# Reading the interface between a nanobody and a UPF0346 protein

The starting design was a 120-residue nanobody (VHH) modelled against a mostly helical surface of the UPF0346 protein GCM10007140_07770, from Bacillaceae.

Target sequence: MSKSFYHFMMKHRVPGSKKLLEQLANNMYDDHDFPKQSYDYDEVSRYLEMNGSYLLSMSLFDEAWTLYESE

Starting binder: QLQLVESGGGLVQAGGSLRLSCTASGFNYNMGWFRQGPGKEREFVASISRHRGTTFYADSVKGRFTISRDNAKNTLYLQMNSLKSEDTAVYYCAAGKAILDPDLDDEIYWGKGTRVTVSS

Folding the sequences together gives this model.
Amino acid sequence: MSKSFYHFMMKHRVPGSKKLLEQLANNMYDDHDFPKQSYDYDEVSRYLEMNGSYLLSMSLFDEAWTLYESE
Amino acid sequence: QLQLVESGGGLVQAGGSLRLSCTASGFNYNMGWFRQGPGKEREFVASISRHRGTTFYADSVKGRFTISRDNAKNTLYLQMNSLKSEDTAVYYCAAGKAILDPDLDDEIYWGKGTRVTVSS
Repeated sequence: MSKSFYHFMMKHRVPGSKKLLEQLANNMYDDHDFPKQSYDYDEVSRYLEMNGSYLLSMSLFDEAWTLYESE
Repeated sequence: QLQLVESGGGLVQAGGSLRLSCTASGFNYNMGWFRQGPGKEREFVASISRHRGTTFYADSVKGRFTISRDNAKNTLYLQMNSLKSEDTAVYYCAAGKAILDPDLDDEIYWGKGTRVTVSS
């Protein structure tokens, strides 16, 4: 993977979107404490479990990560 | 090409139970169930993630349906309890990278479907 998970997701930002992955990207952008340099699934997963109140389900994160891995 | 084959559909009385199965030729995907009722658009039912097996349910089935997967058998299940007439539909197994946002997933795979009919 050539980018961190954060930077991968930033290309999916669409202000006002109703699509779940795009909403996640928007919320991550507003999350100032997000680990922006991480490539590590377990680190980002633990962060979102503890701090990701904006995330509807960890399933959505896992789908975003699946897209990230296939890049 | 990933191949998905559903089974377990049938006719059941309201209040009854059915268990759907979906066998897959490969299993390294996020997986889920969708359904299409008469005259309706296909709708999301339940998903289970490939990484940690985290589940997500449509509000209309929450508490009644349980999604699970058996990696040793390459099989996805949907346990449907307390069935209602509104649950009558063709149920489709899905596998992909982003099944919760299918428009963003160019490689989503669908089964042919299995019919569930709930009689009153």

Numbering runs sequentially along each chain, without an antibody scheme. Every structure here was predicted, and every binding outcome was inferred from those structures, not measured.

Binder residues 49 to 56 lay across an acidic patch, where Ser49, Arg50 and Arg52 met the target's Asp62, Glu69 and Glu49, respectively. The backbone of binder Ile99 and Leu100 hydrogen-bonded to target Glu63, while binder Asp101 rested against target Lys19, Leu20 and Leu21.

## 1. Thr54 to Arg

The takeaway for Thr54 to Arg was that predicted binding improved. Threonine had touched target Met58 and Ser59, with a backbone hydrogen bond to the latter. Arginine gave up that bond but added hydrogen bonds to target Tyr41 and Ser45 and salt bridges with Glu49 and Asp62. Its length and positive charge probably suited this acidic patch. The mutation was carried forward.

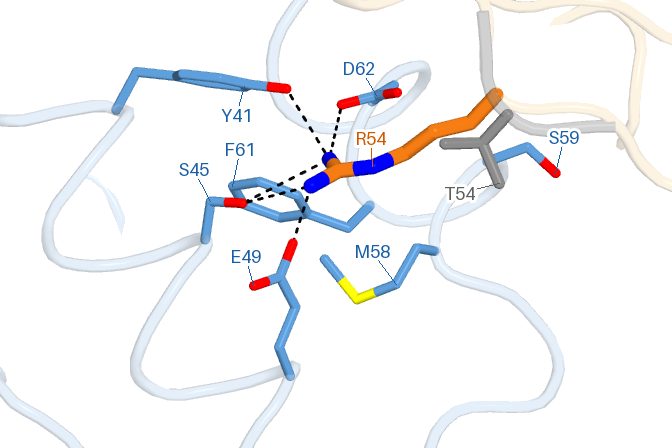
Thr54 (gray) to Arg (orange), with target residues in blue, including Tyr41, Ser45, Glu49 and Asp62. Here and below, any dashes link polar atoms that lie close in one sampled model; only those that persist from model to model count as bonds in the text.

## 2. Phe56 to Tyr and Lys97 to Arg

Given Phe56 to Tyr and Lys97 to Arg, predicted binding stayed about level. The ring at 56 moved from target Leu56 and Ser57 to hydrogen-bond with Asp62 and the backbone of Met58 and Ser59. Arg97 turned a contact with target Ser70 into a hydrogen bond. Binder Ser49 lost its bond to target Asp62, perhaps offsetting these gains. Neither mutation was kept.

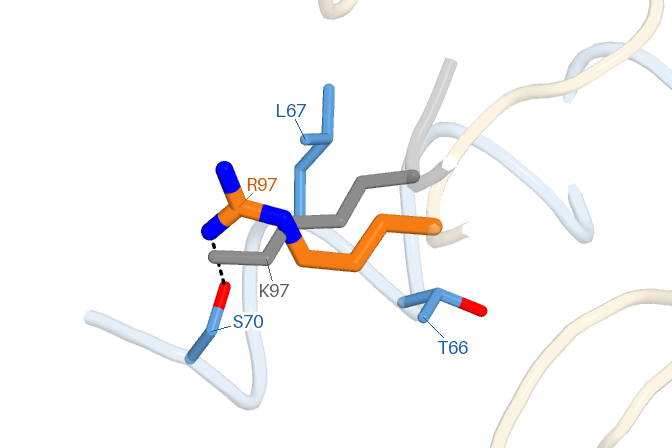
Lys97 to Arg beside target Thr66, Leu67 and Ser70.

## 3. His51 to Tyr and Lys97 to Leu

With His51 to Tyr and Lys97 to Leu engineered in, the binder was predicted to be a looser partner. Tyr51 retained histidine's hydrogen bond to target Glu69 and packed more widely, but Leu97 lost lysine's contact with target Ser70. The salt bridge from binder Asp103 to target Lys19 also disappeared. Neither mutation could be blamed alone, and both were dropped.

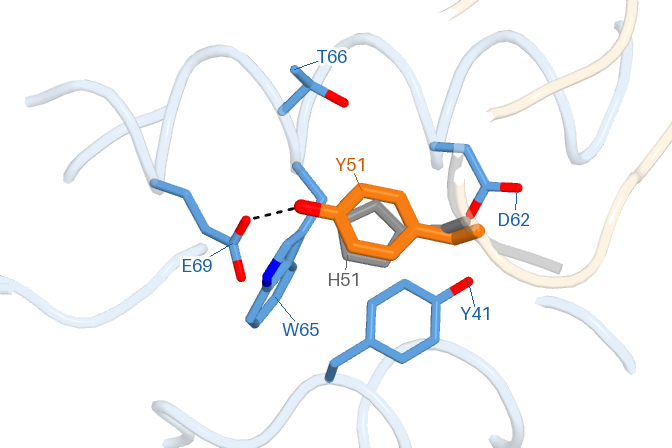
His51 to Tyr among target Tyr41, Asp62, Trp65, Thr66 and Glu69.

## 4. Lys97 to Leu and Asp101 to Phe

For Lys97 to Leu with Asp101 to Phe, the takeaway was improved predicted binding. Aspartate had hydrogen-bonded to the backbone of target Leu20 and Leu21. Phenylalanine instead settled against target Leu20 and Leu60, plausibly covering a hydrophobic patch. Leu97 stayed on target Thr66 and Ser70 but left Leu67. This candidate became the best design so far.

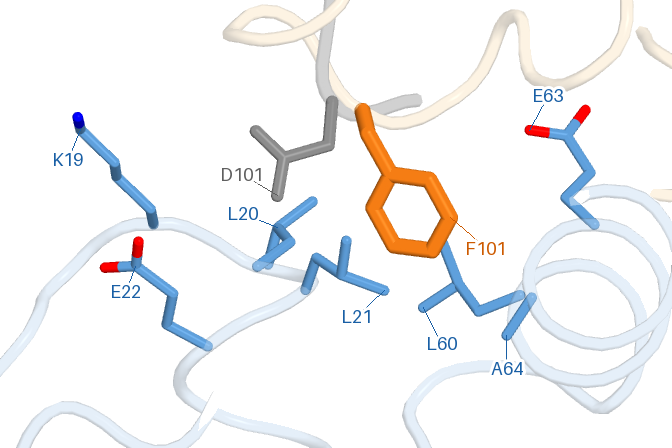
Asp101 to Phe near target Lys19, Leu20, Leu21 and Leu60.

## 5. Phe56 to Leu and Leu100 to Phe

Modelled binding, given Phe56 to Leu and Leu100 to Phe, dropped sharply. Leu56 kept target Ser59 and added Ser57, while Phe100 kept the backbone bond to target Glu63 and added Leu60. These contacts did not explain the decline. The pair was discarded.

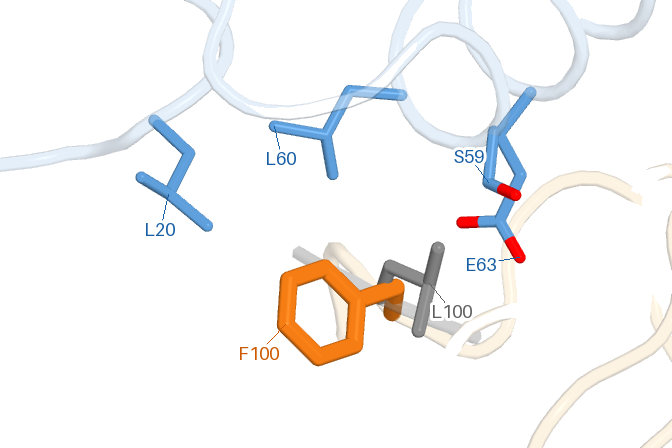
Leu100 to Phe beside target Leu20, Ser59, Leu60 and Glu63.

## 6. Arg54 to Tyr and Thr55 to Phe

Introducing Arg54 to Tyr and Thr55 to Phe made a looser predicted partner. Tyr54 hydrogen-bonded to target Ser45 and Glu49 but, being neutral, could not replace arginine's salt bridges. Position 55, previously without a stable contact, gained a backbone bond to target Ser57. The lost charge may have outweighed that gain, and neither mutation was retained.

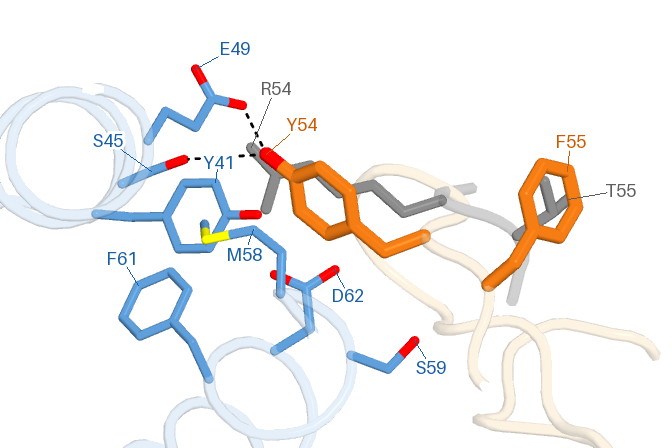
Arg54 to Tyr and Thr55 to Phe, with target Ser45, Glu49, Met58 and Asp62.

## 7. Ser47 to Phe and Leu104 to Gln

The takeaway for Ser47 to Phe and Leu104 to Gln was that computed binding deteriorated greatly. Ser47 had made no lasting contact, whereas Phe47 reached target Ser59 and Glu63. Gln104 touched target Leu21, as leucine had. Crowding at 47 or a polar amide against a greasy side chain could have been responsible. The candidate was set aside.

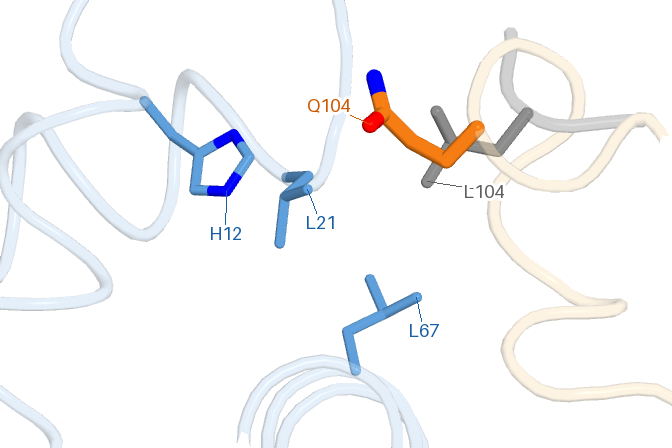
Leu104 to Gln near target His12, Leu21 and Leu67.

## 8. Arg54 to Trp

Given Arg54 to Trp alone, predicted binding dropped. Tryptophan lay against target Glu49, Met58 and Asp62 and made a backbone bond to Ser59, but the salt bridges and the bonds to target Tyr41 and Ser45 were gone. Bulk apparently could not substitute for charge pairing, so arginine stayed.

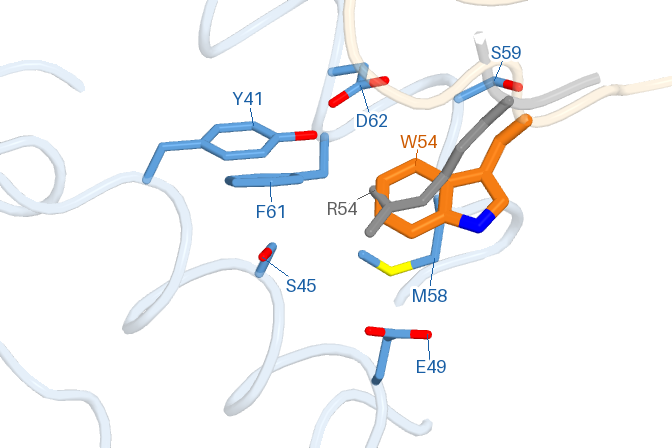
Arg54 to Trp among target Tyr41, Glu49, Met58 and Asp62.

## 9. Thr55 to Ser and Leu97 to Arg

With Thr55 to Ser and Leu97 to Arg built in, the target was expected to find the binder a looser partner. Ser55 gained a backbone bond to target Ser57, and Arg97 hydrogen-bonded to target Ser70 where leucine had packed. Binder Phe56 and Ala98 lost touch with target Ser59 and Glu63, respectively, but no clear cause stood out. Both mutations were left behind.

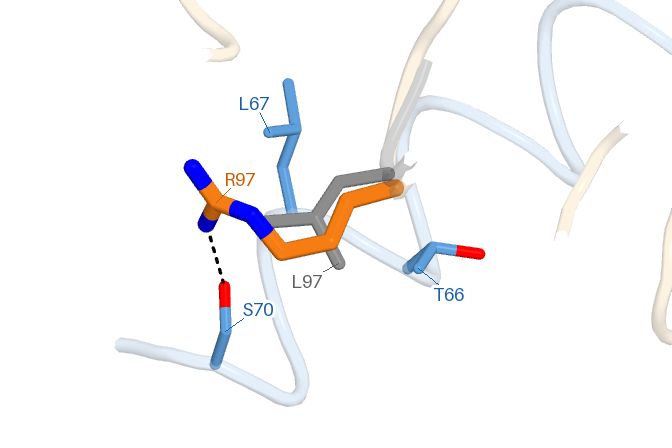
Leu97 to Arg beside target Thr66, Leu67 and Ser70.

## 10. Arg52 to Pro and Phe56 to Asp

For Arg52 to Pro with Phe56 to Asp, the takeaway was that modelled binding improved. Pro52 stayed against target Tyr41 but lacked the salt bridge arginine had by then formed with target Asp42. Asp56 touched target Ser59, as phenylalanine had. Binder Pro102 gained target Leu20, yet His51 and Arg54 of the binder lost hydrogen bonds, so the contacts gave little explanation. Proline may have stiffened its loop, though it was never tested alone. This became the best design so far.

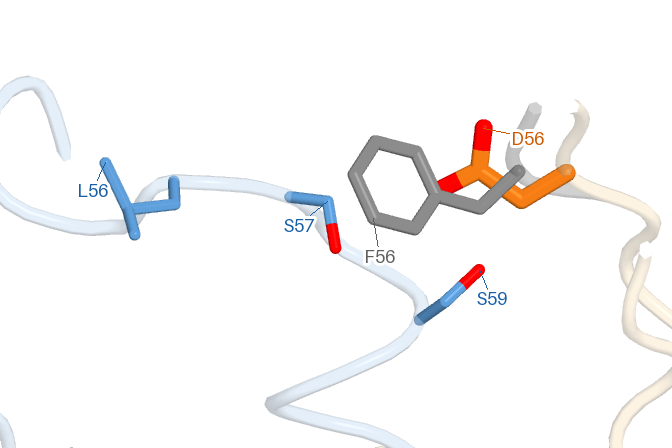
Phe56 to Asp near target Leu56, Ser57 and Ser59.

## 11. Phe101 to Thr

Predicted binding, given Phe101 to Thr, fell steeply. In the best design so far, the ring spanned target Leu20, Leu21, Leu60 and Glu63, of which threonine reached only Leu20. This single mutation suggested that the leucine patch needed a large hydrophobic side chain. Phenylalanine was kept.

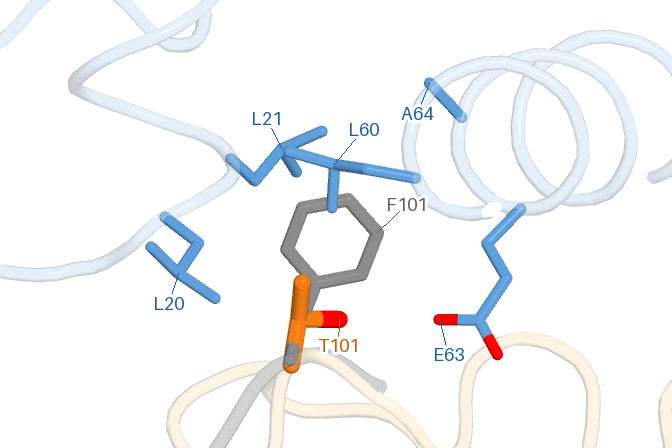
Phe101 to Thr among target Leu20, Leu21, Leu60 and Glu63.

## 12. Leu97 to Glu and Phe101 to Glu

Engineering in Leu97 to Glu and Phe101 to Glu gave a far looser partner in the prediction. Glu97 exchanged packing for a hydrogen bond with target Ser70. Glu101 bonded to the backbone of target Leu20 but abandoned Leu21, Leu60 and Glu63. The new bonds probably could not repay the lost hydrophobic cover, and the pair was rejected.

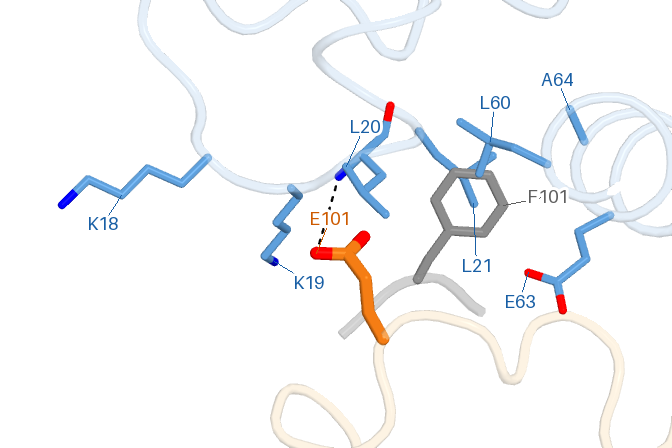
Phe101 to Glu near target Lys19, Leu20, Leu21 and Leu60.

## 13. Arg54 to Thr

The takeaway for Arg54 to Thr, a return to the starting residue, was that predicted binding deteriorated. Threonine touched target Met58 and hydrogen-bonded to Asp62, but lost target Tyr41 and the salt bridges. Arginine's advantage thus persisted after its neighbours had changed, and it remained.

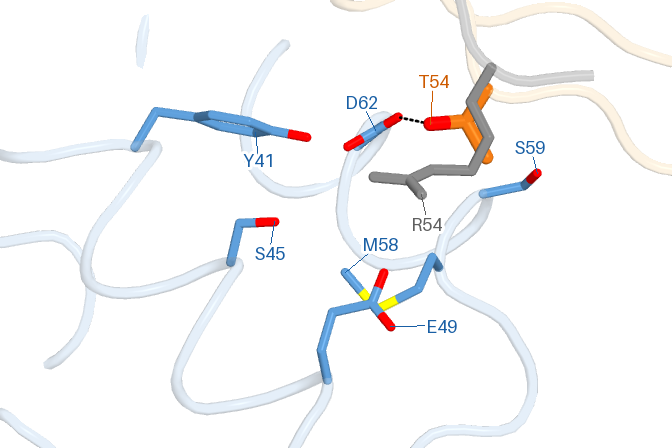
Arg54 to Thr beside target Tyr41, Glu49, Met58 and Asp62.

## 14. Ser47 to Thr and Arg54 to Tyr

Given Ser47 to Thr and Arg54 to Tyr, computed binding dropped a long way. Thr47, like serine, only grazed the target. Tyr54 replaced the salt bridges with a hydrogen bond to target Glu49 and packing against Asp62. Lost charge again seemed a likely contributor, though Thr47 could have shared the blame. Neither was adopted.

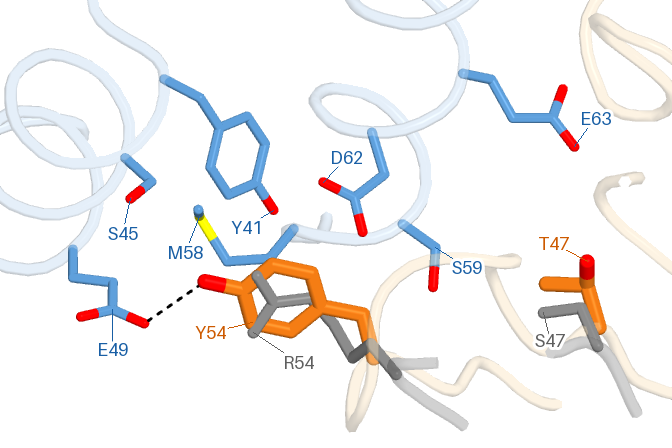
Arg54 to Tyr and Ser47 to Thr, with target Glu49, Ser59, Asp62 and Glu63.

## 15. Arg50 to His and Asp103 to Trp

With Arg50 to His and Asp103 to Trp installed, the binder was predicted to be a much looser partner. The shorter, mostly neutral histidine lost arginine's salt bridge to target Glu69 and found no lasting replacement. Trp103 lay against target Leu21 instead of Lys19. Either change could have been costly, and both were discarded.

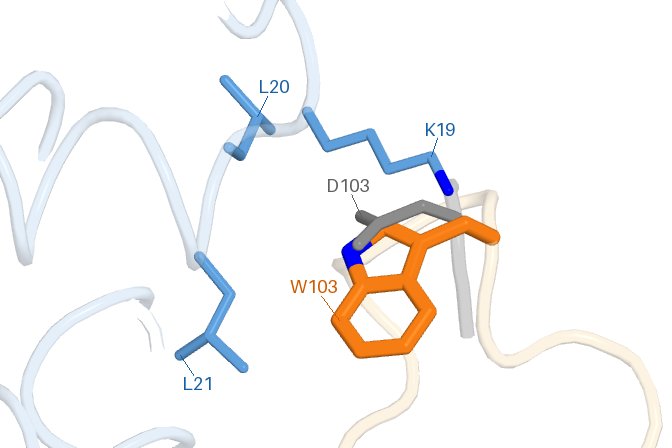
Asp103 to Trp near target Lys19, Leu20 and Leu21.

## 16. Arg54 to Met and Ala98 to Arg

For Arg54 to Met with Ala98 to Arg, the takeaway was severely worse predicted binding. The binder could not be placed reliably, so no new contacts could be read. Methionine removed the charge facing target Glu49 and Asp62, and arginine may have been too large for alanine's spot against target Glu63 and Leu67. The candidate went no further.

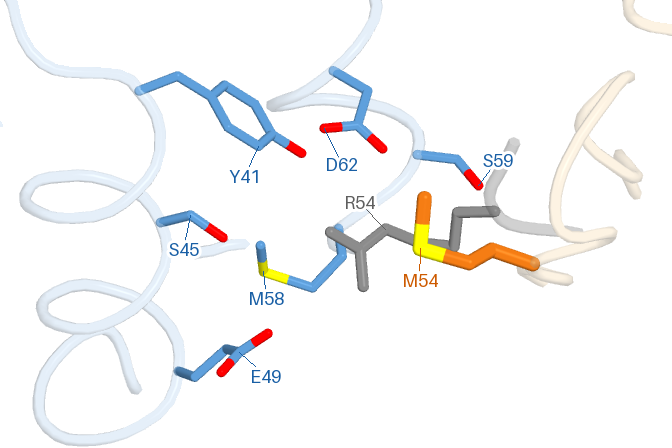
Arg54 to Met, with target Tyr41, Glu49, Met58 and Asp62.

## 17. Asp103 to Pro

Modelled binding, given Asp103 to Pro, dropped. Aspartate had rested against target Lys19, whereas proline made no consistent contact. Removing a negative charge near that lysine, or constraining the loop's backbone, might have accounted for this. Aspartate stayed.

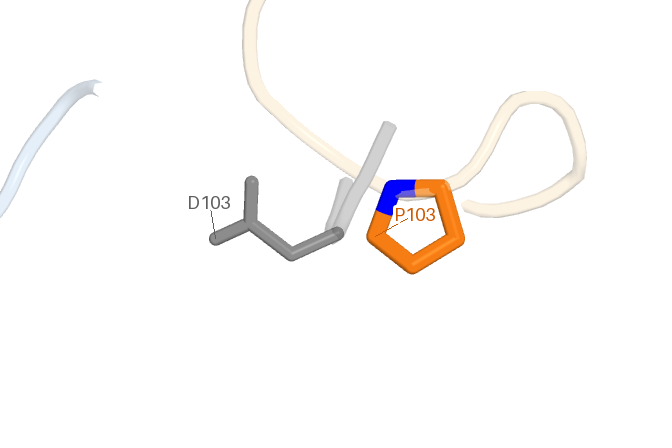
Asp103 to Pro, with the old binder laid onto the new pose and no target residue close enough to draw.

## 18. Ser49 to Leu and Leu97 to Tyr

With Ser49 to Leu and Leu97 to Tyr engineered in, the target was expected to find the binder a far looser partner. Leu49 touched target Ser59 and Asp62 but lacked serine's hydrogen bond to the latter, while Tyr97 added target Leu67. Binder Arg54 lost its bridge to target Glu49, and binder Ala98 lost target Leu67, suggesting that the larger side chains displaced their neighbours. Neither was kept.

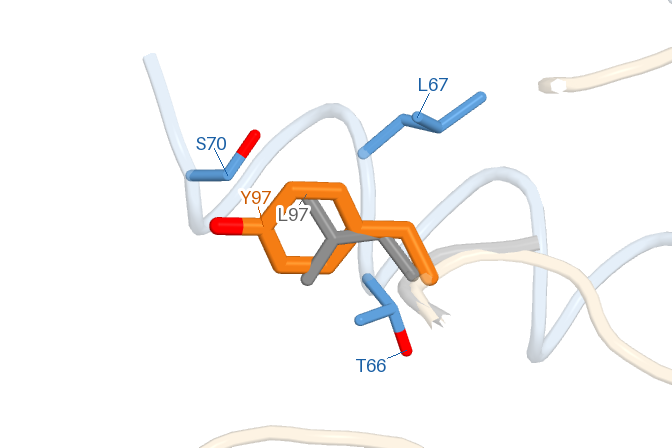
Leu97 to Tyr beside target Thr66, Leu67 and Ser70.

## The overall best design and what the target wants

Candidate 10 was the overall best, with far better predicted binding than the start. It carried Arg52 to Pro, Thr54 to Arg, Phe56 to Asp, Lys97 to Leu and Asp101 to Phe, and its interface was modelled with confidence.

Final binder: QLQLVESGGGLVQAGGSLRLSCTASGFNYNMGWFRQGPGKEREFVASISRHPGRTDYADSVKGRFTISRDNAKNTLYLQMNSLKSEDTAVYYCAAGLAILFPDLDDEIYWGKGTRVTVSS

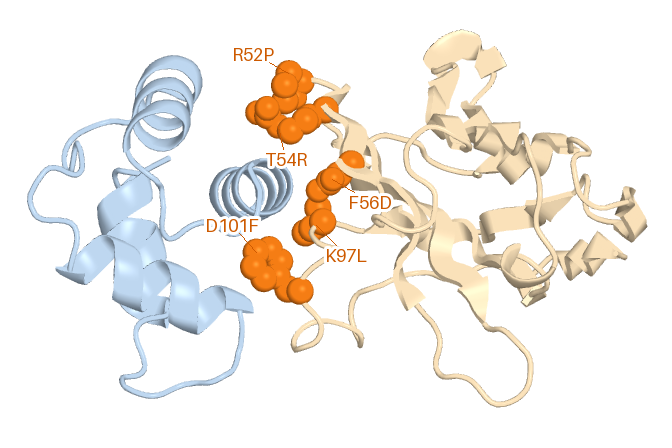
The whole final complex, with the target pale blue, the binder pale orange and side chains that differ from the start as orange spheres.

The predictions most clearly favored a long, positive side chain at binder position 54, facing target Glu49 and Asp62, and a large hydrophobic ring at 101, covering target Leu20, Leu21 and Leu60. They also preferred binder Asp103 to proline beside target Lys19.

Paired mutations gave less certain support to a small hydrogen-bonding residue at binder position 49, arginine at 50 for target Glu69, and alanine at 98. Binder Pro52, Asp56 and Leu97 belonged to favored combinations but were never isolated. The backbone bonds from binder 99 and 100 to target Glu63 were present in both the starting and final designs.

The predictions disfavored neutral residues at 54, small or acidic ones at 101, and combinations adding bulk at 47, 49, 98 or 100. Extra contacts alone were a poor guide, and matching charge to the acidic patch and hydrophobic surface to the leucines appeared to matter more.